User: The target is elongation factor 1-beta from an unclassified Methanomassiliicoccales archaeon, and the binder is an antibody Fv covering a patch of its strands and loops. What does that surface look like?

Target: MGQVASVHTLMSEDPDFNYEKLGNDLQSLVPSGIKVIRTEVKPLAFGLKMLEVTCIMQDAAGLIEELEKVYSSIEGISNVEVKEVGLI

Starting binder: VH: DVQLKQSGSSLVQPSQSLSVTCTVSGFSLTSSALHWVRQSPGKGLEWLGVIFLSGSTLYNAAFISRLSITKDNSKSQVFFKMNSLQARDTAIYYCARLKKTPNQEGAIDYWGQGTSVTVSS VL: DIQVTQTPSSLSASLGGKVTITCKTSQDVGNFLAWYQHKPGKGPRLLIHYADKLQPGIPSRFSGSGSGRDYSFSISNLEPEDIATYYCLQYLEVGTFGGGTKLEIK

Folding the sequences together gives this model.
Amino acid sequence: MGQVASVHTLMSEDPDFNYEKLGNDLQSLVPSGIKVIRTEVKPLAFGLKMLEVTCIMQDAAGLIEELEKVYSSIEGISNVEVKEVGLI
Amino acid sequence: DVQLKQSGSSLVQPSQSLSVTCTVSGFSLTSSALHWVRQSPGKGLEWLGVIFLSGSTLYNAAFISRLSITKDNSKSQVFFKMNSLQARDTAIYYCARLKKTPNQEGAIDYWGQGTSVTVSS
Amino acid sequence: DIQVTQTPSSLSASLGGKVTITCKTSQDVGNFLAWYQHKPGKGPRLLIHYADKLQPGIPSRFSGSGSGRDYSFSISNLEPEDIATYYCLQYLEVGTFGGGTKLEIK
């Protein structure tokens, strides 16, 4: 019955990508049962940026993998990396 | 096996244009951005611009009015063009690639052989 | 564009000694600052990226530090091969090199 927190980074190679809009839309994009609790736009090199996303969900098999599939399907996102996944 | 090969040295008359082609191998222009840097006797190193995977560009403000970077992914080539050269533009011009790191913190670390450009006075 | 002021423009030091070079930026660059060695007839060599991360194969006598708008680079235990010009590069946005520091060893 434990909960899991995940932290991922979503990155685009488009210097004009609208990370703030993505952050505002993420709750409607993620799988059912996953809550987006934080998004933060962070700088990368040469004017690129990334979105750091924190979610919580129940500890259930396949949920993280399904979340990562959704992240990878977002138009304009070219790289998705896990920063942290753990029981809370 | 990563290589960046540049077109050869040139002598340019004042007001003319410079064109340099960088041909890459060992990686794809659809997965790596390419940067341009020059080294001049008077000013040392200057970063000139970048072309990203998407074809979007970012230029040094001092050069934006006369600089154009384009590419052909299928030929693995990046094309550098600079207009209205003057004596102060005499330099060695380099194409270069960022080393990718997991944290996306990497800096430019792979360089072409350089193209020596002399602008006659 | 972000301006970079590198000091000093030149240095003279003894073998086995230590030198420190500084770069100041016109705004916070979030540790997106690198240090390069440049020798005549060769392309630039990346020594340190992200303010303080030493590149593989670079001796540990090279070091970087700093944050925000103020960054430092040091070479300890100077060797004859360290004769070169050193540059910082801020690469948060449009890349900007510092003016360079020419190192001589007496």

Reply: It has a hydrophobic stretch from P43 to L48, including F46, an acidic loop from E13 to D16, and strand residues M11, N79 and E81. Numbering is sequential along each chain, with no antibody scheme. All structures and binding changes here are computed, not measured. Each mutant is compared with the parent, the best design so far.

User: Heavy-chain L58 and light-chain L89 graze target F46, while light-chain F32 lies against target P43, L44 and A45. With heavy-chain L58→D plus light-chain F32→E and L89→V, would predicted binding get stronger?

Reply: No, it is predicted to weaken, and the mutant cannot be placed reliably. Trading hydrophobic side chains for acids probably suits this nonpolar patch poorly, though no single mutation can be blamed.

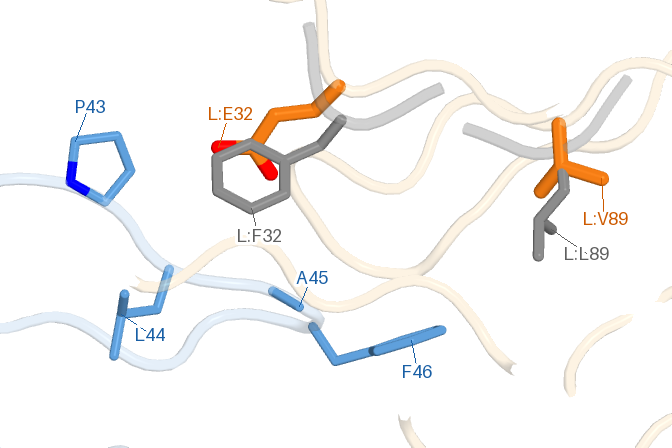
Light-chain F32→E and L89→V overlaid on the parent's pose near target P43 to F46, with old side chains gray, new ones orange and target residues blue. Here and below, any dashes link polar atoms that lie close in one sampled model; only those that persist from model to model count as bonds in the text.

User: Heavy-chain F52 rests against target P15 and L48. Tell me whether F52→Y is predicted to bind better or worse.

Reply: Far better, by prediction. Tyrosine keeps those contacts and adds a hydrogen bond to the backbone of target F46, presumably through its hydroxyl. This becomes the parent.

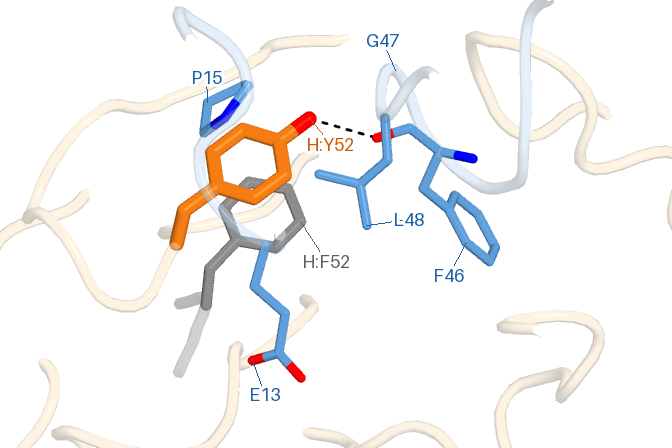
Heavy-chain F52→Y beside target P15, F46 and L48.

User: Light-chain E93 makes a backbone hydrogen bond with target G47. How does E93→G alter the interaction?

Reply: The modelled interaction is enhanced, so G93 is carried forward. Glycine loses that bond and only brushes target L44, F46 and G47, which doesn't explain the gain. Shedding a negative charge near an acidic target may help.

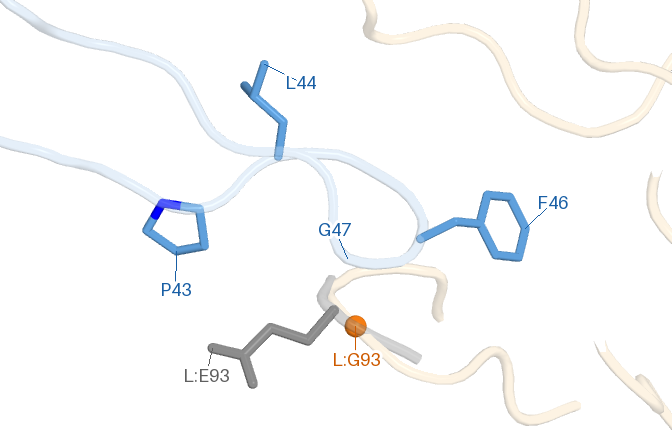
Light-chain E93→G beside target L44, F46 and G47.

User: Heavy-chain S54 skims target D14 and P15, P102 meets target E81 and hydrogen-bonds to N79 through the backbone, and E105 has no steady partner. S54→E, P102→L and E105→R: good idea or bad?

Reply: Bad idea; predicted binding drops. E54 presses on target D14 and P15, near the like charges of D14 and D16. L102 keeps the N79 bond but loses the E81 packing, and R105 hardly reaches E81. Heavy-chain S56 also loses its hydrogen bond to target D16. Any of these could contribute.

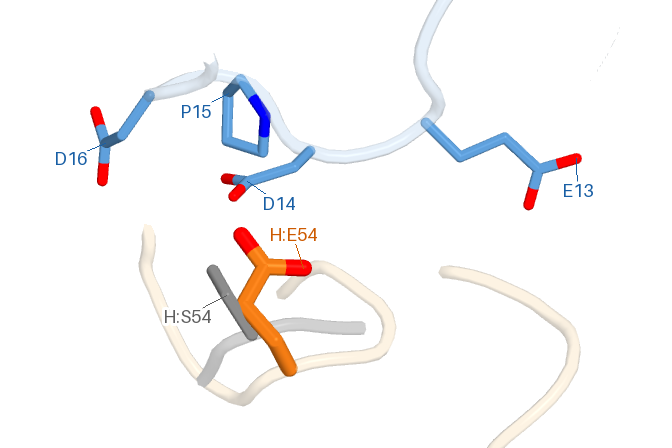
Heavy-chain S54→E beside target D14, P15 and D16.

User: Heavy-chain K100 forms a salt bridge with target E13. Is the K100→F mutant expected to bind less well than the parent?

Reply: No, comparable binding is expected, and the parent stays. F100 settles against target F46, while heavy-chain A33, R97 and K99 take over at E13. Heavy-chain S56 lets go of target D16, and Q104 of target M11 and L44. Gains and losses seem to cancel.

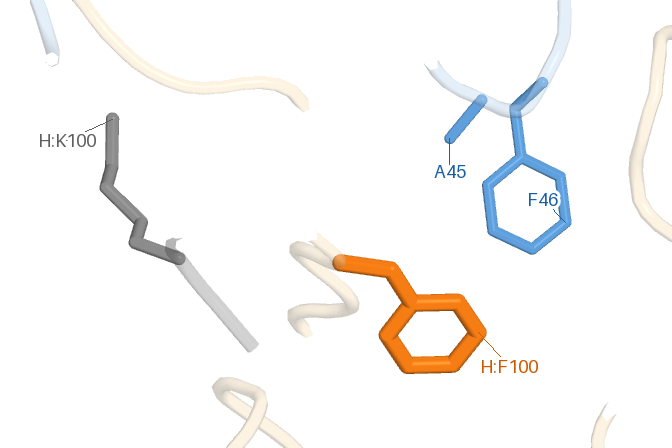
Heavy-chain K100→F near target A45 and F46, with the parent overlaid on the new pose.

User: Heavy-chain S56 hydrogen-bonds to target D16, T101 grazes target N79, and P102 holds N79 and E81. Would S56→N, T101→S and P102→L together strengthen the modelled binding?

Reply: No, it is expected to weaken greatly. N56 only brushes target D14 and P15, and S101 and L102 only brush E81. The bonds to D16 and N79 disappear, as does the salt bridge from heavy-chain K100 to E13. Losing these polar anchors is the likely cost.

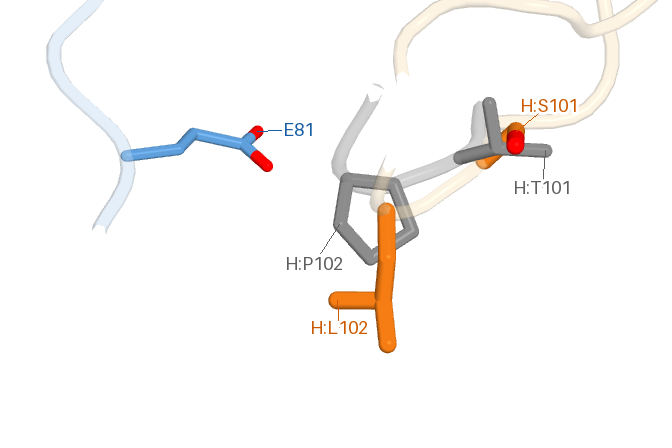
Heavy-chain P102→L and T101→S near target E81, with the parent overlaid on the new pose.

User: Heavy-chain L53 leans on target E13, and G106 skims target A45. Light-chain Y91 lies against target A45 and F46, with a backbone bond to F46. Better or worse with heavy-chain L53→D and G106→R plus light-chain Y91→H?

Reply: Much worse, as modelled. D53 puts a negative charge beside target E13, R106 reaches L44, and H91 keeps F46 but gives up A45. Repulsion and lost packing are plausible causes that cannot be separated here.

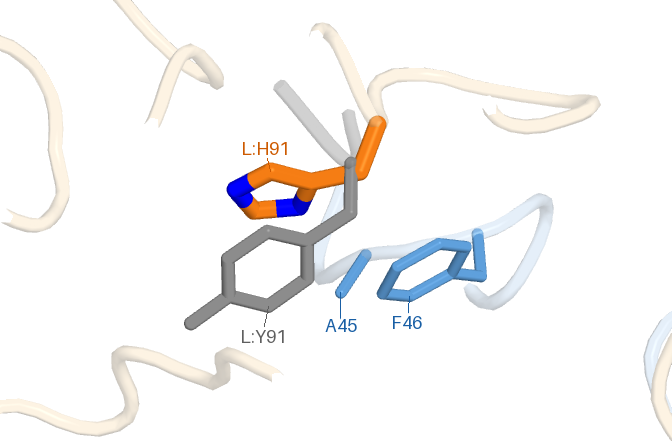
Light-chain Y91→H beside target A45 and F46.

User: Heavy-chain Q104 sits against target M11 and L44. State what Q104→E does to the interaction.

Reply: The computed interaction is diminished. Glutamate keeps both contacts but brings its charge close to target E13. Since its shape is nearly that of glutamine, repulsion is the likely reason.

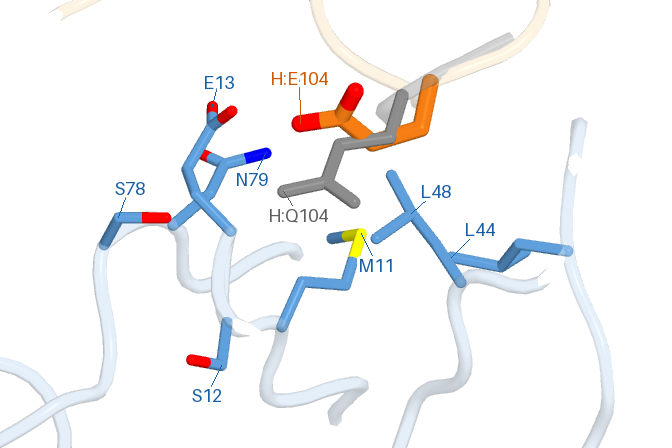
Heavy-chain Q104→E among target M11, E13 and L44.

User: Back to light-chain Y91, on target A45 and F46. Is Y91→F a good idea or a bad one?

Reply: A bad one; predicted affinity falls steeply. Phenylalanine keeps the packing and the backbone bond, while heavy-chain Q104 slips off target M11. That hardly explains so large a drop. The hydroxyl may help organize the binder's own loops.

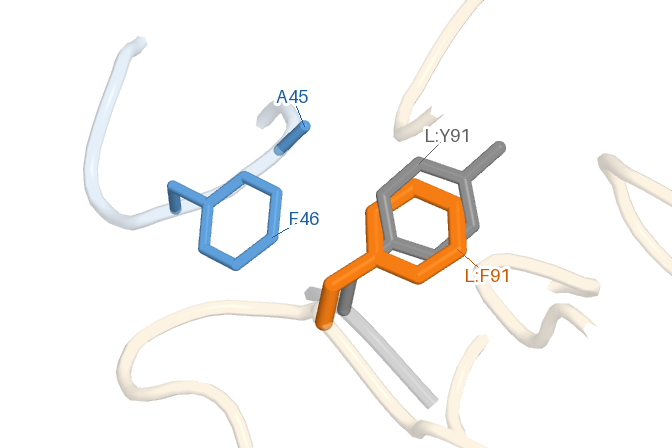
Light-chain Y91→F beside target A45 and F46.

User: Heavy-chain Y52 touches target P15 and L48 and hydrogen-bonds to the F46 backbone. Would Y52→F be expected to bind less well?

Reply: Yes, it is predicted to bind much more weakly, and no dependable pose emerges. This reversal removes only the hydroxyl, supporting the inference that its hydrogen bond anchors the complex.

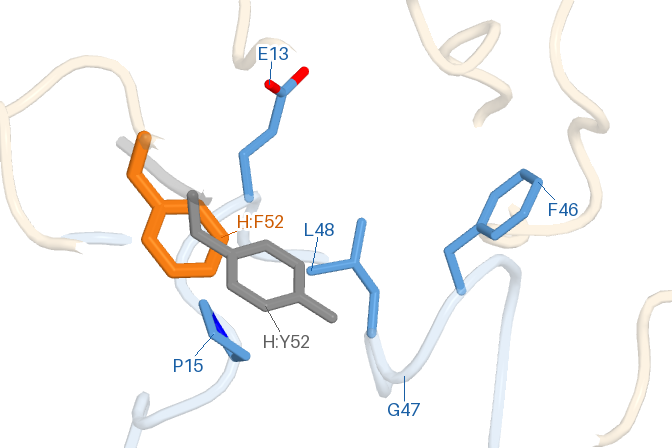
Heavy-chain Y52→F overlaid on the parent's pose near target P15, F46 and L48.

User: Heavy-chain S54 makes only glancing contact with target D14 and P15. If the binder carried S54→M, would computed binding get stronger?

Reply: No, the prediction is that it weakens. Methionine just grazes D14, so the longer nonpolar chain apparently finds nothing useful on this acidic loop.

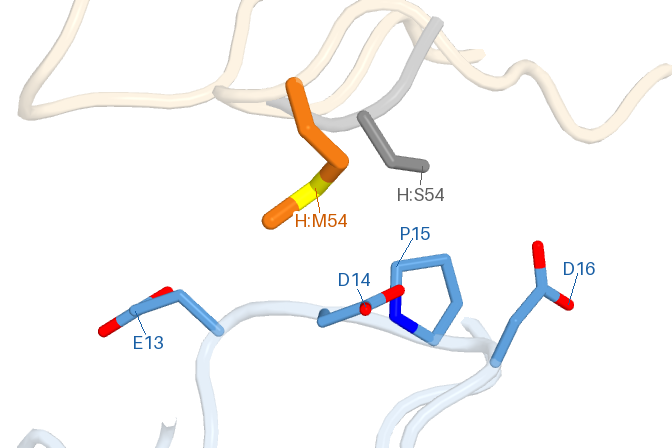
Heavy-chain S54→M beside target D14, P15 and D16.

User: Heavy-chain N103 brushes target M11, L44 and E81, and Q104 rests on M11 and L44. Light-chain G93 skims target L44, F46 and G47. Do heavy-chain N103→Q and Q104→S with light-chain G93→N leave modelled binding better or worse?

Reply: Far worse, in the prediction. Q103 gains a backbone hydrogen bond to target E81, but S104 no longer reaches M11, and light-chain N93 and L92 lose touch with L44. Thinner hydrophobic packing may outweigh the new bond.

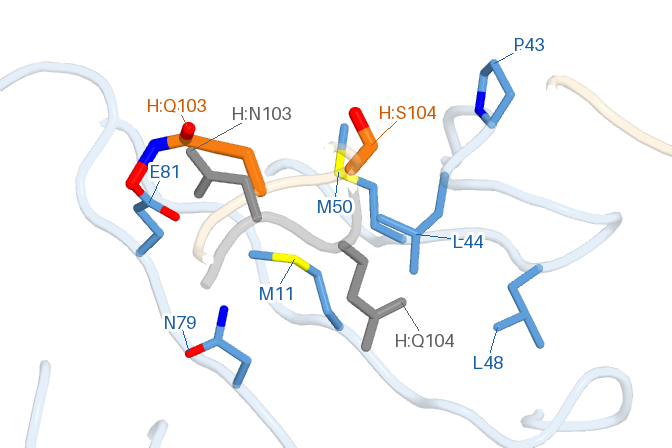
Heavy-chain Q104→S and N103→Q among target M11, L44 and E81.

User: How does Y91→V, at the light-chain tyrosine against target A45 and F46, alter the interaction?

Reply: It is predicted to diminish it. Valine keeps both contacts and the backbone bond, while light-chain L92 loses target L44. Both valine and phenylalanine fall short of tyrosine, for reasons the contacts leave unclear.

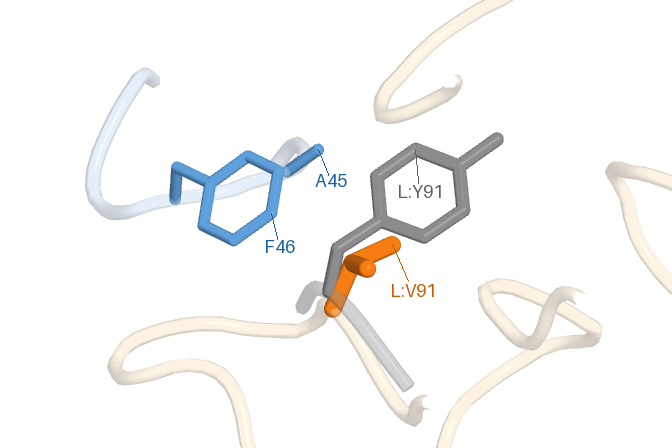
Light-chain Y91→V beside target A45 and F46.

User: Light-chain F32 covers target L44 and A45, L92 covers target P43 and L44, and G95 grazes target F46. F32→A, L92→I and G95→Y: good idea or bad?

Reply: Bad idea; modelled binding drops sharply, and the binder's placement becomes uncertain. Alanine may strip cover from the hydrophobic stretch, or tyrosine may crowd F46, but neither is tested alone.

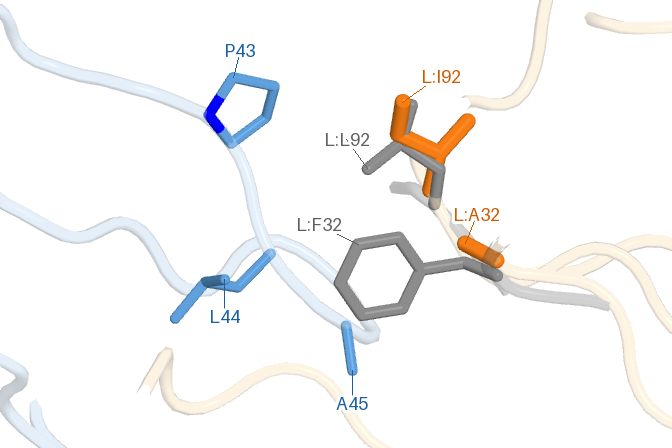
Light-chain L92→I and F32→A overlaid on the parent's pose near target P43, L44 and A45.

User: Heavy-chain S54 skims target D14 and P15, K100 pairs with target E13, and N103 brushes target M11, L44 and E81. Is a mutant with S54→E, K100→F and N103→K expected to bind less well than the parent?

Reply: No, it is predicted to bind better, and this becomes the parent. F100 meets target F46, with the same handover at E13 and the same losses as when it came alone. K103 lies against target E81, and E54 against P15, despite the nearby D14 and D16. As K100→F alone is about neutral, the other mutations probably matter. A lysine beside an acid is an appealing explanation, but it is not isolated.

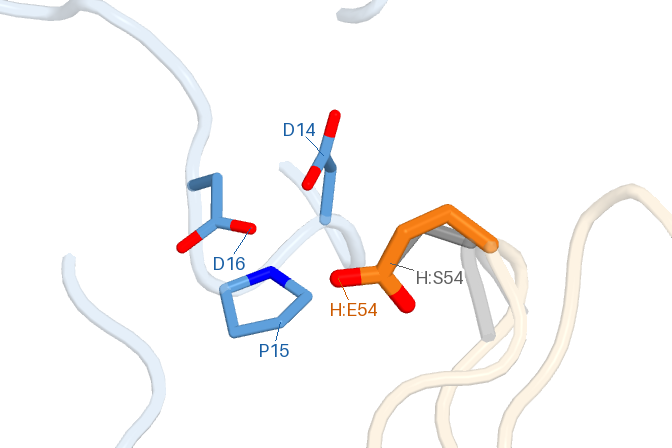
Heavy-chain S54→E beside target D14, P15 and D16.

User: Heavy-chain Y52 holds target P15, L48 and the F46 backbone, and K103 meets target E81. Light-chain L89 now lies against F46. Would heavy-chain Y52→N and K103→R with light-chain L89→W strengthen predicted binding?

Reply: No, it is computed to weaken greatly, with no trustworthy pose. Losing the tyrosine fits the earlier result there, though a bulky tryptophan beside target F46 could also hurt.

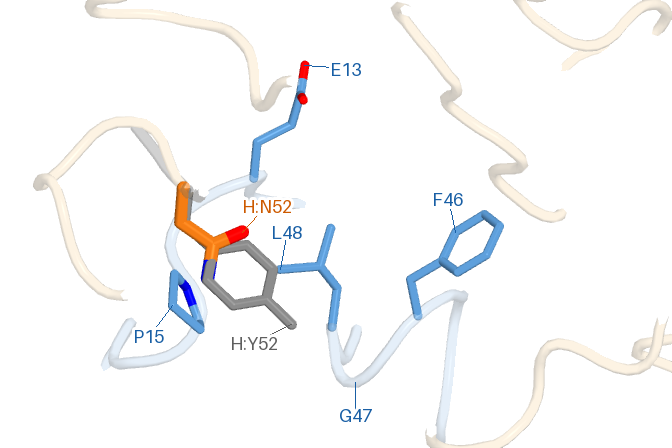
Heavy-chain Y52→N overlaid on the parent's pose near target P15, F46 and L48.

User: Heavy-chain L98 is in contact with target F46. Tell me whether L98→H is expected to bind better or worse.

Reply: Much worse, by prediction. Histidine still touches F46, but the binder shifts, and heavy-chain A33 and L53 lose their hold on target E13 and D14 respectively. A polar ring probably fits this hydrophobic pocket badly.

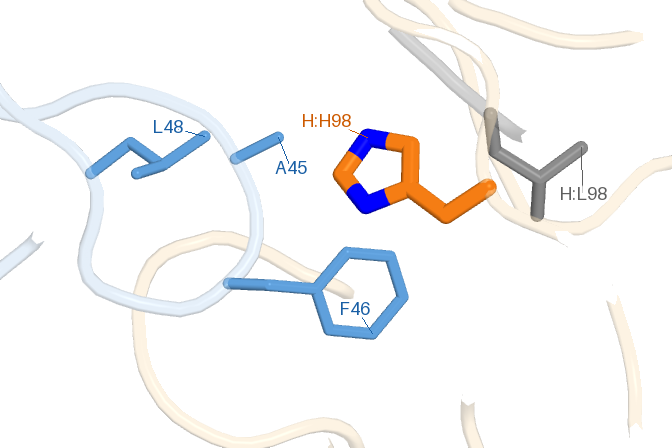
Heavy-chain L98→H beside target A45, F46 and L48.

User: Heavy-chain R97 forms a salt bridge with target E13, while heavy-chain F100 and light-chain L89 flank target F46. State the effect of heavy-chain R97→F and F100→L with light-chain L89→F.

Reply: The predicted interaction is greatly diminished. L100 and F89 still meet target F46, but F97 has no stable partner. Heavy-chain K99 loses its E13 packing and N79 bond, and T101 its E81 bond. Unravelling of this polar network is a likely cause.

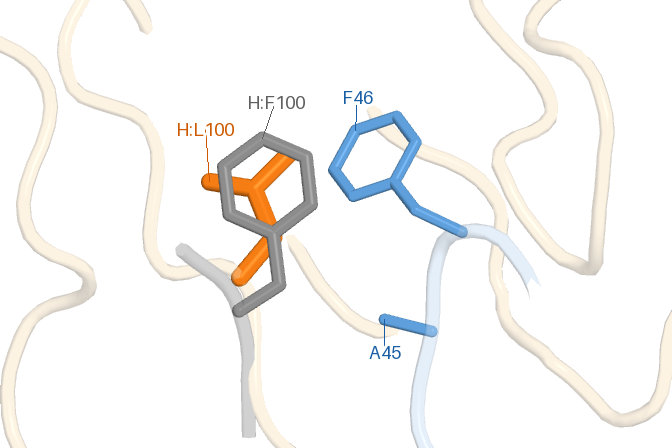
Heavy-chain F100→L beside target A45 and F46.

User: Which design comes out best overall?

Reply: The one carrying heavy-chain F52→Y, S54→E, K100→F and N103→K with light-chain E93→G. It is predicted to bind far better than the start, with a confidently modelled interface.

Final binder: VH: DVQLKQSGSSLVQPSQSLSVTCTVSGFSLTSSALHWVRQSPGKGLEWLGVIYLEGSTLYNAAFISRLSITKDNSKSQVFFKMNSLQARDTAIYYCARLKFTPKQEGAIDYWGQGTSVTVSS VL: DIQVTQTPSSLSASLGGKVTITCKTSQDVGNFLAWYQHKPGKGPRLLIHYADKLQPGIPSRFSGSGSGRDYSFSISNLEPEDIATYYCLQYLGVGTFGGGTKLEIK

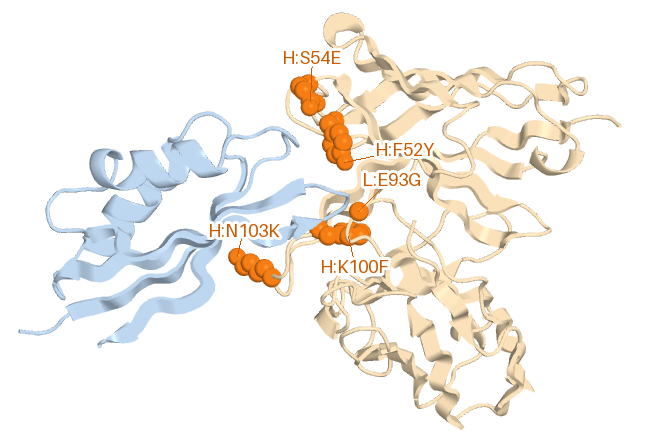
The final complex, with the target pale blue, the binder pale orange and side chains that differ from the start as orange spheres.

User: So what does this target want from a binder?

Reply: The predictions favor a largely hydrophobic pocket around target F46, built from heavy-chain H35, W47, L98 and F100 and light-chain L89 and Y91. Light-chain F32 and L92 supply nonpolar cover for target P43 and L44. The clearest preferences are tyrosine at heavy-chain 52, which bonds to the F46 backbone, tyrosine at light-chain 91, leucine over histidine at heavy-chain 98, and glycine over glutamate at light-chain 93.

Around that core, the favored design meets target E13 with basic heavy-chain R97 and K99, and target E81 with heavy-chain T101 and K103, though their individual contributions are untested.

The predictions argue against removing either tyrosine's hydroxyl, adding polarity at heavy-chain 98, or placing acids near target E13. Like charges are not always ruled out, since heavy-chain E54 remains beside target D14 and D16 in the best design.